# A nanobody against a Citrobacter antibiotic biosynthesis monooxygenase

Our target was antibiotic biosynthesis monooxygenase from Citrobacter: MENTQLLVIAHYYSRQGMGDKVNEELRLLAQASRQEPENIAYEFFRSTEDGDRFVIIETYRCEQGLEIHRQTEHFQRIGVGIINPLLERKEVKSFLTHADAPRS

The starting nanobody, numbered sequentially along its chain, was: QVQLVESGGALVQPGGSLRLSCAASGFSVSDYDMSWYRQAPGKEREWVAAIAKIGGVKSYEDSVKGRFTISRDDARNTVYLQMNSLKPEDTAVYYCARLDNNGYTLRVYWGQGTQVTVSS

Predicted complex (target, then binder):
Amino acid sequence: MENTQLLVIAHYYSRQGMGDKVNEELRLLAQASRQEPENIAYEFFRSTEDGDRFVIIETYRCEQGLEIHRQTEHFQRIGVGIINPLLERKEVKSFLTHADAPRS
Amino acid sequence: QVQLVESGGALVQPGGSLRLSCAASGFSVSDYDMSWYRQAPGKEREWVAAIAKIGGVKSYEDSVKGRFTISRDDARNTVYLQMNSLKPEDTAVYYCARLDNNGYTLRVYWGQGTQVTVSS
Repeated sequence: MENTQLLVIAHYYSRQGMGDKVNEELRLLAQASRQEPENIAYEFFRSTEDGDRFVIIETYRCEQGLEIHRQTEHFQRIGVGIINPLLERKEVKSFLTHADAPRS
Repeated sequence: QVQLVESGGALVQPGGSLRLSCAASGFSVSDYDMSWYRQAPGKEREWVAAIAKIGGVKSYEDSVKGRFTISRDDARNTVYLQMNSLKPEDTAVYYCARLDNNGYTLRVYWGQGTQVTVSS
């Protein structure tokens, strides 16, 4: 569908004290993810109030972008192989988006 | 019923080798991301190695790279950790884990653990 993009918001809750390691691996994952043809943006943010907590905001050109991202070598190596074992919890939501009128 | 049973832990001298096994039941190990963790006395449980369901990609914590190898045998429904060049700092209870990632949440299912002791 024209003008349809995928917005992904992921909340990562690191195991206590693992925030620094997760931060370093997220830098590597973000760098690689931005090279994916379907990726428009990949940004992550560390909570100023809880150094073990992160939010990742991802935008893809199409609805399939997230699944394609999840099958990449870098996601499987870094995201699945290193980051996931360092988390106690994560929550991921995705939203189809398009050019809209001002906020409702 | 999901079960993970670790075995192969033993007392070994520095420089020795061990192979840990994680026999799974109630699910196929090829359908999940599988990991090994370890916990030394008085410390938090730490990640050691993982094998992804997709592509079988393997990853390791820096201190074990080149010494430890994770693998799986789909026919025996078992995950292995081959540990070579063991050091006293590798002493810990080793846990097998299944990581359930449904795309929205993450849950960890733990085994019972097997004791590895590296001592002179």

Every structure and effect described here was predicted by a model, and none was measured.

## The binder's CDR1 and CDR2 loops

We begin in the binder's CDR2 with Ser59Ile, which made the design less likely to bind, by the model. Neither the starting nanobody nor this variant could be placed reliably on the target, so no contacts explained the cost of trading a small hydroxyl side chain for a branched hydrocarbon. Serine stayed.

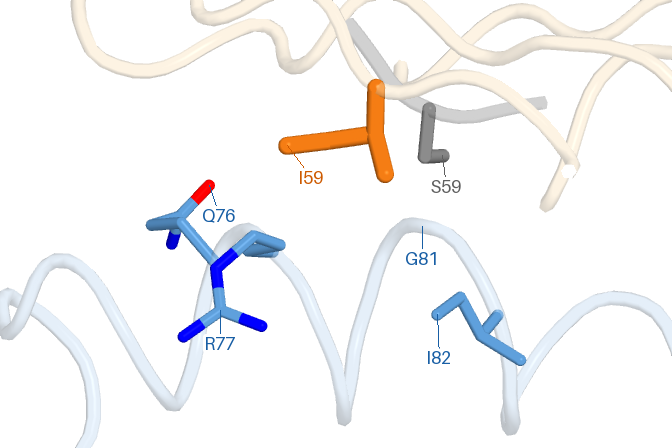
Ser59Ile, with the old side chain in gray, the new one in orange, and target residues Gln76, Arg77, Gly81 and Ile82 in blue. In every panel, a dashed line is a polar contact in that particular model; only those that persist from model to model count as bonds in the text.

Ile54Tyr, in the same loop, was also expected to hurt. It put a large aromatic ring in place of an aliphatic side chain, but the binder's position was uncertain before and after, leaving the reason open. The start remained the best design so far.

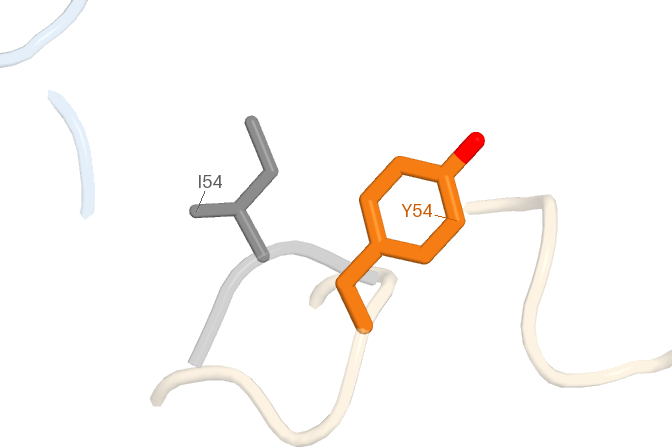
Ile54Tyr, with the old binder laid onto the new pose and no target residue close enough to be drawn.

Over in CDR1, Ser35Thr weakened the modelled interaction. Threonine kept the hydroxyl and added only a methyl group. With still no dependable picture of the complex, we cannot say what that methyl disturbed, and the replacement was dropped.

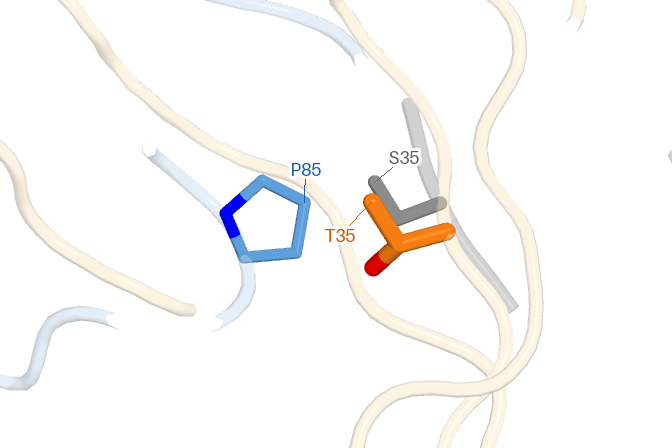
Ser35Thr, shown with the target's Pro85.

Val57Phe, in CDR2, made the nanobody more likely to bind, by the model. Where the valine design had no settled position, this one docked with Phe57 against Glu73, Gln76 and Arg77 on a target helix. Notice that these are all polar residues. Their side chains have hydrocarbon stems, though, and a broad ring could plausibly cover those better than a short valine. Phe57 was carried forward.

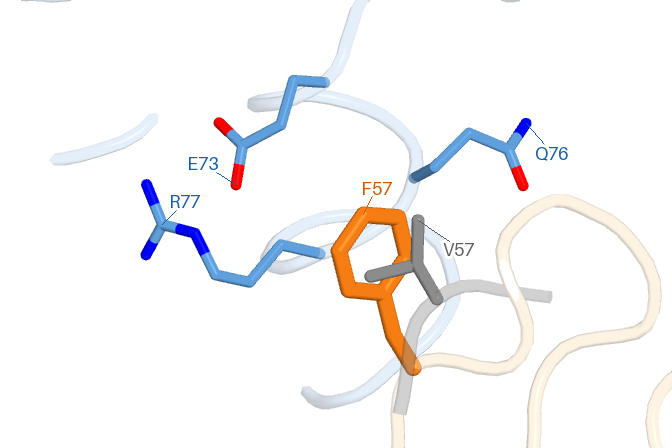
Val57Phe, shown with the target's Glu73, Gln76 and Arg77.

With Phe57Arg at that same position, the modelled interaction got much weaker. The ring had rested on the target's Glu73, Gln76 and Arg77, and without it the model could no longer place the binder with confidence. You might imagine arginine pairing with Glu73, but Arg77 offered a like charge close by. Taken with valine, this suggested a patch that preferred a broad, uncharged surface. Phenylalanine stayed.

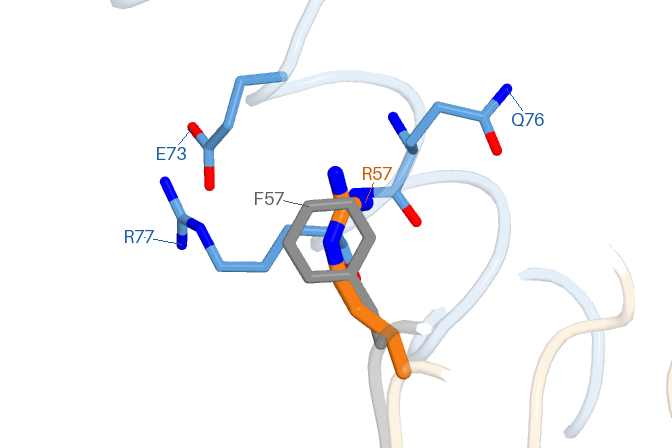
Phe57Arg, with target residues Glu73, Gln76 and Arg77.

Ser59Gly, made on the Phe57 design, left it about as likely to bind, by the model. The binder's serine had formed a hydrogen bond to the backbone of the target's Gly81, whereas glycine only grazed that residue. Meanwhile, the binder's Ala52 gained contact with the target's Val80. Either the hydrogen bond was worth little or the new packing made up for it. Ser59 was retained.

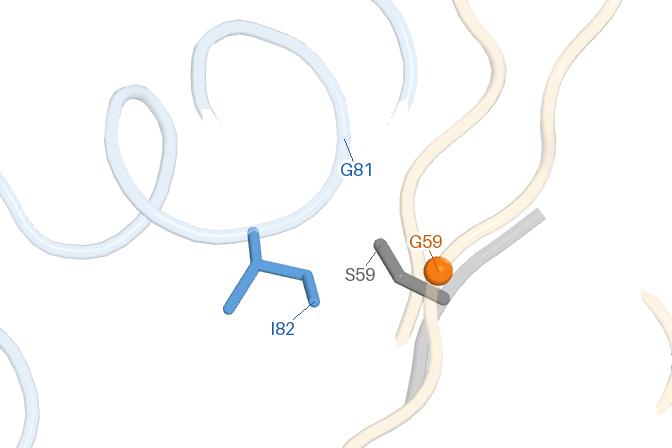
Ser59Gly, shown with the target's Gly81 and Ile82.

## CDR3 and the target's strand

Let's turn to CDR3, where Leu106Thr was expected to hurt badly. Leucine had nestled against the target's Asn84, Leu87 and Lys90, where a helix gave way to a strand, and its backbone had hydrogen-bonded to that of Lys90. With threonine, the whole docking became uncertain. The shorter, more polar side chain probably could not fill the same space, and Leu106 stayed.

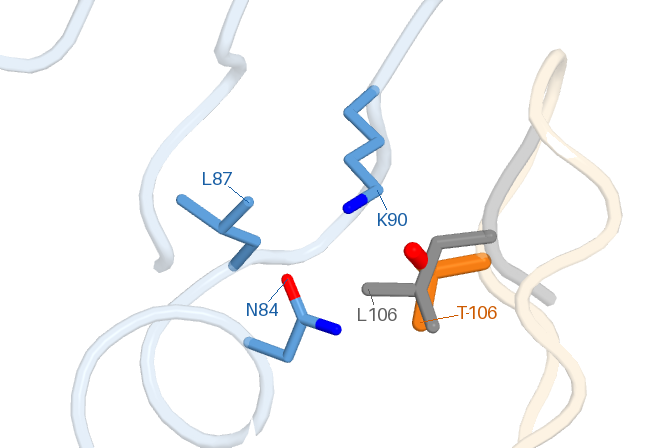
Leu106Thr, with target residues Asn84, Leu87 and Lys90.

The Gly103Asp variant was far less likely to bind, by the model. This CDR3 glycine had used its backbone to hydrogen-bond with the target's Arg70, while the aspartate variant had no reliable placement. An acid near an arginine sounds attractive, but glycine fits tight spaces and allows backbone shapes that other residues resist. Either property may have mattered here, and glycine was kept.

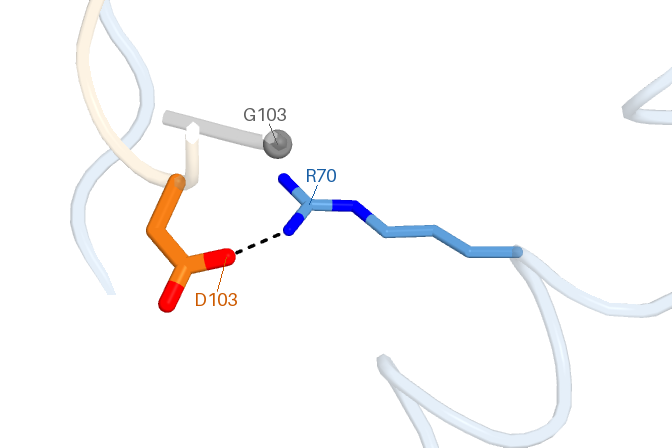
Gly103Asp, shown with the target's Arg70.

Next door, Tyr104Ile left the modelled interaction essentially unchanged. Tyrosine had both leaned on Val92 in the target's strand and joined it through a backbone-to-backbone hydrogen bond. Isoleucine gave up the packing and kept the bond. We can infer that the backbone mattered more than the ring here, and isoleucine is generally comfortable in a strand-like shape. The best design so far kept Tyr104.

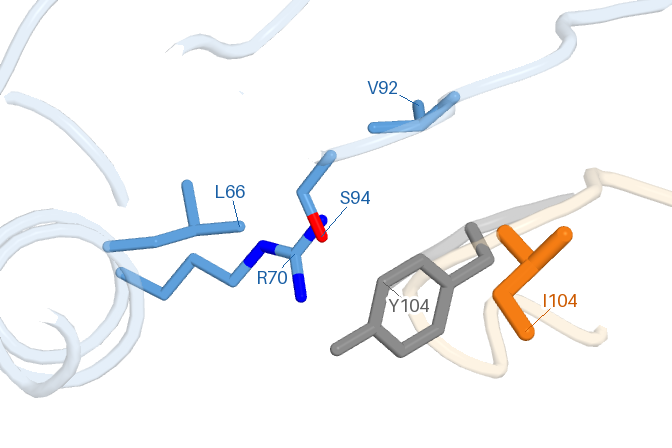
Tyr104Ile, with target residues Leu66, Arg70, Val92 and Ser94.

## CDR2 and the target's helical face

Back in CDR2, Gly55Arg was expected to help. Glycine had made no lasting contact with the target. Arginine reached across to hydrogen-bond with the backbone of the target's Gln71 and lay against Glu73. Its length and hydrogen-bond donors seemed well suited to that gap, and its positive charge may have complemented the glutamate. Arg55 joined Phe57 in the best design so far.

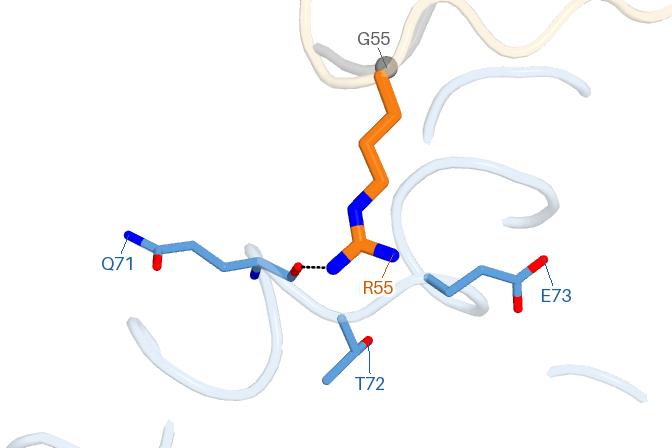
Gly55Arg, shown with the target's Gln71, Thr72 and Glu73.

On that background, Ser59Met made the modelled interaction much weaker. Serine had sat against the target's Gly81 and hydrogen-bonded to its backbone, but with methionine the model found no convincing arrangement. Recall that glycine was tolerated here, while isoleucine did worse in the starting design. The simplest reading is that this position lay too close to the target helix for a bulky side chain. Serine stayed.

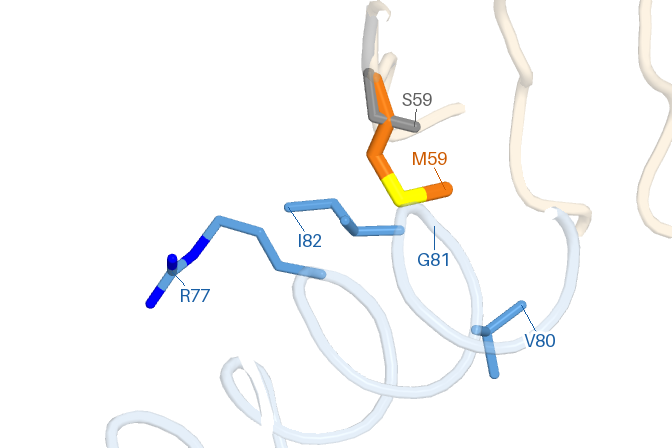
Ser59Met, with the variant laid onto the earlier design's pose and target residues Arg77, Val80, Gly81 and Ile82 drawn.

Ala52Thr, also in CDR2, made the design far more likely to bind, by the model. Alanine had only brushed the target's Gln76 and Val80, whereas threonine packed against Val80. Its short branch probably closed a small gap, offering a methyl group to a hydrophobic neighbour. The gain came even though the binder's Ser59 lost its packing against the target's Gly81. Thr52 was carried forward with Arg55 and Phe57.

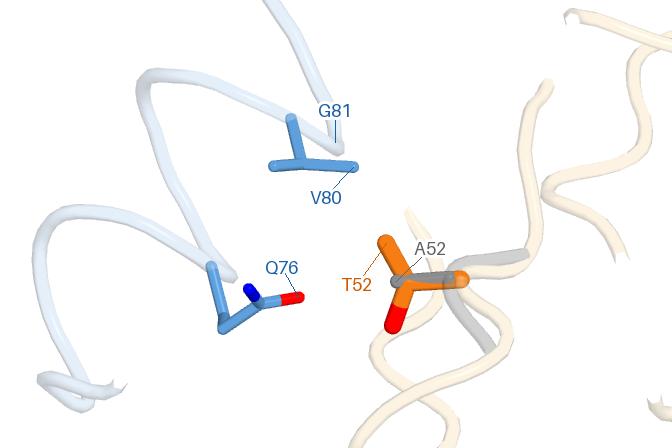
Ala52Thr, shown with the target's Gln76, Val80 and Gly81.

## The binder's loops near target Lys90 and Glu73

In CDR3, Thr105Leu was expected to hurt. Both residues merely skimmed the target's Lys90, so the direct contacts explained little. The visible difference lay one residue along, where the binder's Leu106 lost contact with the target's Asn84. A larger, nonpolar side chain may have shifted the loop and unseated its neighbour. Threonine was retained.

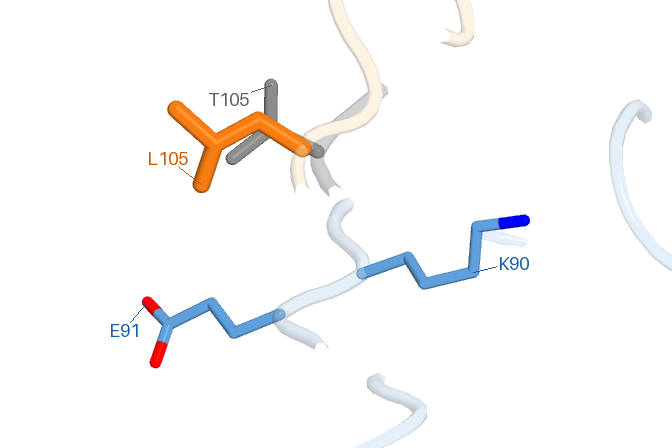
Thr105Leu, with target residues Lys90 and Glu91.

What about Thr105Ser? That variant was about as likely to bind, by the model, as the best design so far. Serine, like threonine, made only glancing contact with the target's Lys90. Together with the leucine result, this suggested that a small polar residue suited the position and that the methyl group was dispensable. Thr105 stayed in place.

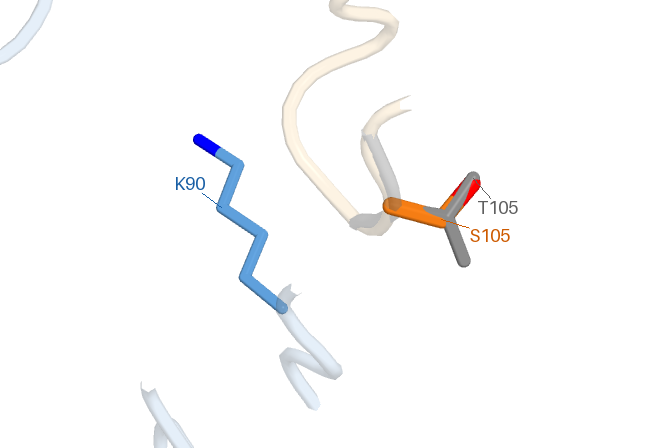
Thr105Ser, shown with the target's Lys90.

With Arg55Leu, in CDR2, the modelled interaction got weaker. Arginine's hydrogen bond to the backbone of the target's Gln71 disappeared, as did its packing against Glu73. Leucine, like the original glycine, found no consistent partner on the target. Hydrophobic bulk apparently could not substitute for a long side chain with a polar tip, and arginine was kept.

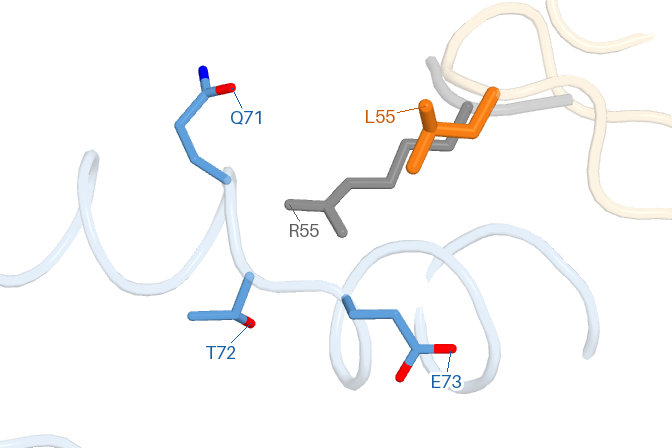
Arg55Leu, with target residues Gln71, Thr72 and Glu73.

## Side chains along the target's helices

Leu106Lys, in CDR3, left the nanobody far less likely to bind, by the model. In the best design so far, leucine lay against the target's Asn84 and Lys90. Lysine still touched Asn84 and added hydrogen bonds to the backbones of Asn84 and Leu87, but lost the packing with Lys90. In the binder's framework, Trp110 came away from the target's Arg15, while the backbone of Arg45 gained a hydrogen bond to that residue.

So new hydrogen bonds did not guarantee a better prediction. Bringing a positive charge near Lys90 may have been costly, and both this variant and the threonine one pointed to a need for nonpolar packing. Leucine stayed.

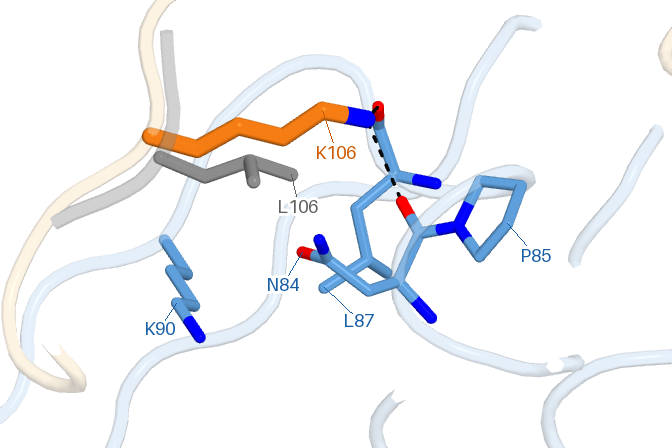
Leu106Lys, shown with the target's Asn84, Pro85, Leu87 and Lys90.

In CDR2, Thr52Gln was expected to hurt a great deal. Glutamine kept threonine's contact with the target's Val80 and added a hydrogen bond to the backbone of Gln76. But consider its neighbours: the binder's Ile54 lost its packing against Gln76, and Phe57 lost its hold on Glu73 and Gln76. New contacts from the binder's Ser59 to the target's Gly81, and from its Leu106 to the target's Leu87, did not compensate. If alanine was too small here, glutamine was probably long enough to push the loop out of place. Thr52 remained.

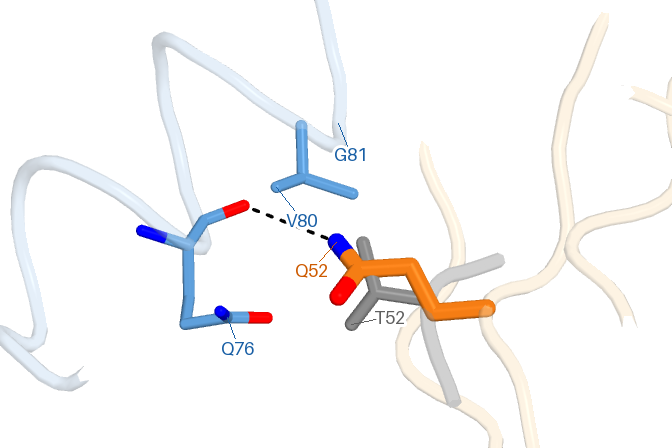
Thr52Gln, with target residues Gln76, Val80 and Gly81.

Arg55Lys, in the same loop, made no appreciable difference to the modelled interaction. Lysine lacked arginine's hydrogen bond to the target's Gln71 and only just reached Glu73, so the contacts alone did not explain the tie. Since glycine and leucine both did worse than arginine, a long, positively charged side chain near the glutamate may have counted for more than that particular bond. Arginine was retained.

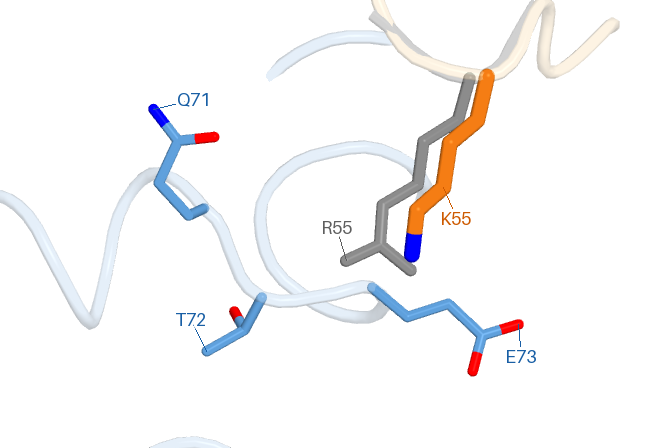
Arg55Lys, shown with the target's Gln71, Thr72 and Glu73.

## The whole interface

The best design overall carried Ala52Thr, Gly55Arg and Val57Phe. It was far more likely to bind than the start, by the model, and its interface was predicted with confidence.

Its sequence was: QVQLVESGGALVQPGGSLRLSCAASGFSVSDYDMSWYRQAPGKEREWVAAITKIRGFKSYEDSVKGRFTISRDDARNTVYLQMNSLKPEDTAVYYCARLDNNGYTLRVYWGQGTQVTVSS

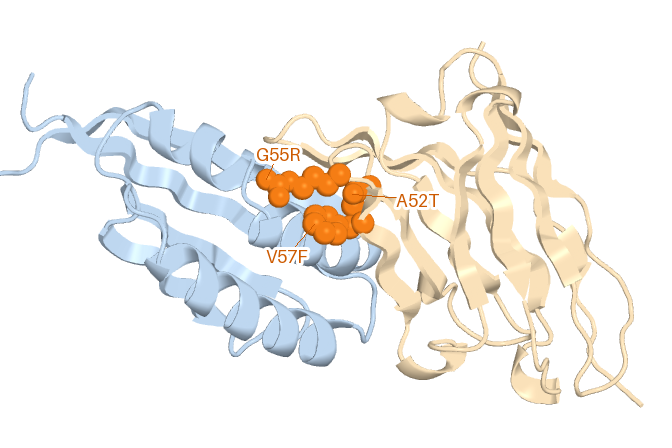
The whole final complex, with the target in pale blue, the binder in pale orange and the side chains that differ from the start as orange spheres.

So what did this target want from a binder? Along its helical face, the predictions favored an aromatic ring at binder position 57, lying across the target's Glu73, Gln76 and Arg77. They favored a compact threonine at 52 against the target's Val80, and arginine or lysine at 55 near its Glu73. Position 59, facing the target's Gly81, did best when small, and the binder's Ile54 added packing against Gln76.

In CDR3, the predictions favored glycine at 103, a residue at 104 that preserved the backbone bond to the target's Val92, a small polar side chain at 105, and leucine at 106 against the target's Asn84 and Lys90. The binder's Tyr37, Trp47 and Leu99 also gathered around the target's Pro85, while its Glu44, Asn101 and Trp110 met the target's Gln16, Lys90 and Arg15, respectively. Those binder positions were never varied, so their preferences remained untested.

The predictions argued against bulk at 59 or 105, glutamine at 52, leucine at 55, arginine at 57, aspartate at 103, and polar or charged replacements at 106. Above all, they favored side chains that fitted without disturbing the surrounding packing, even over ones that offered extra hydrogen bonds.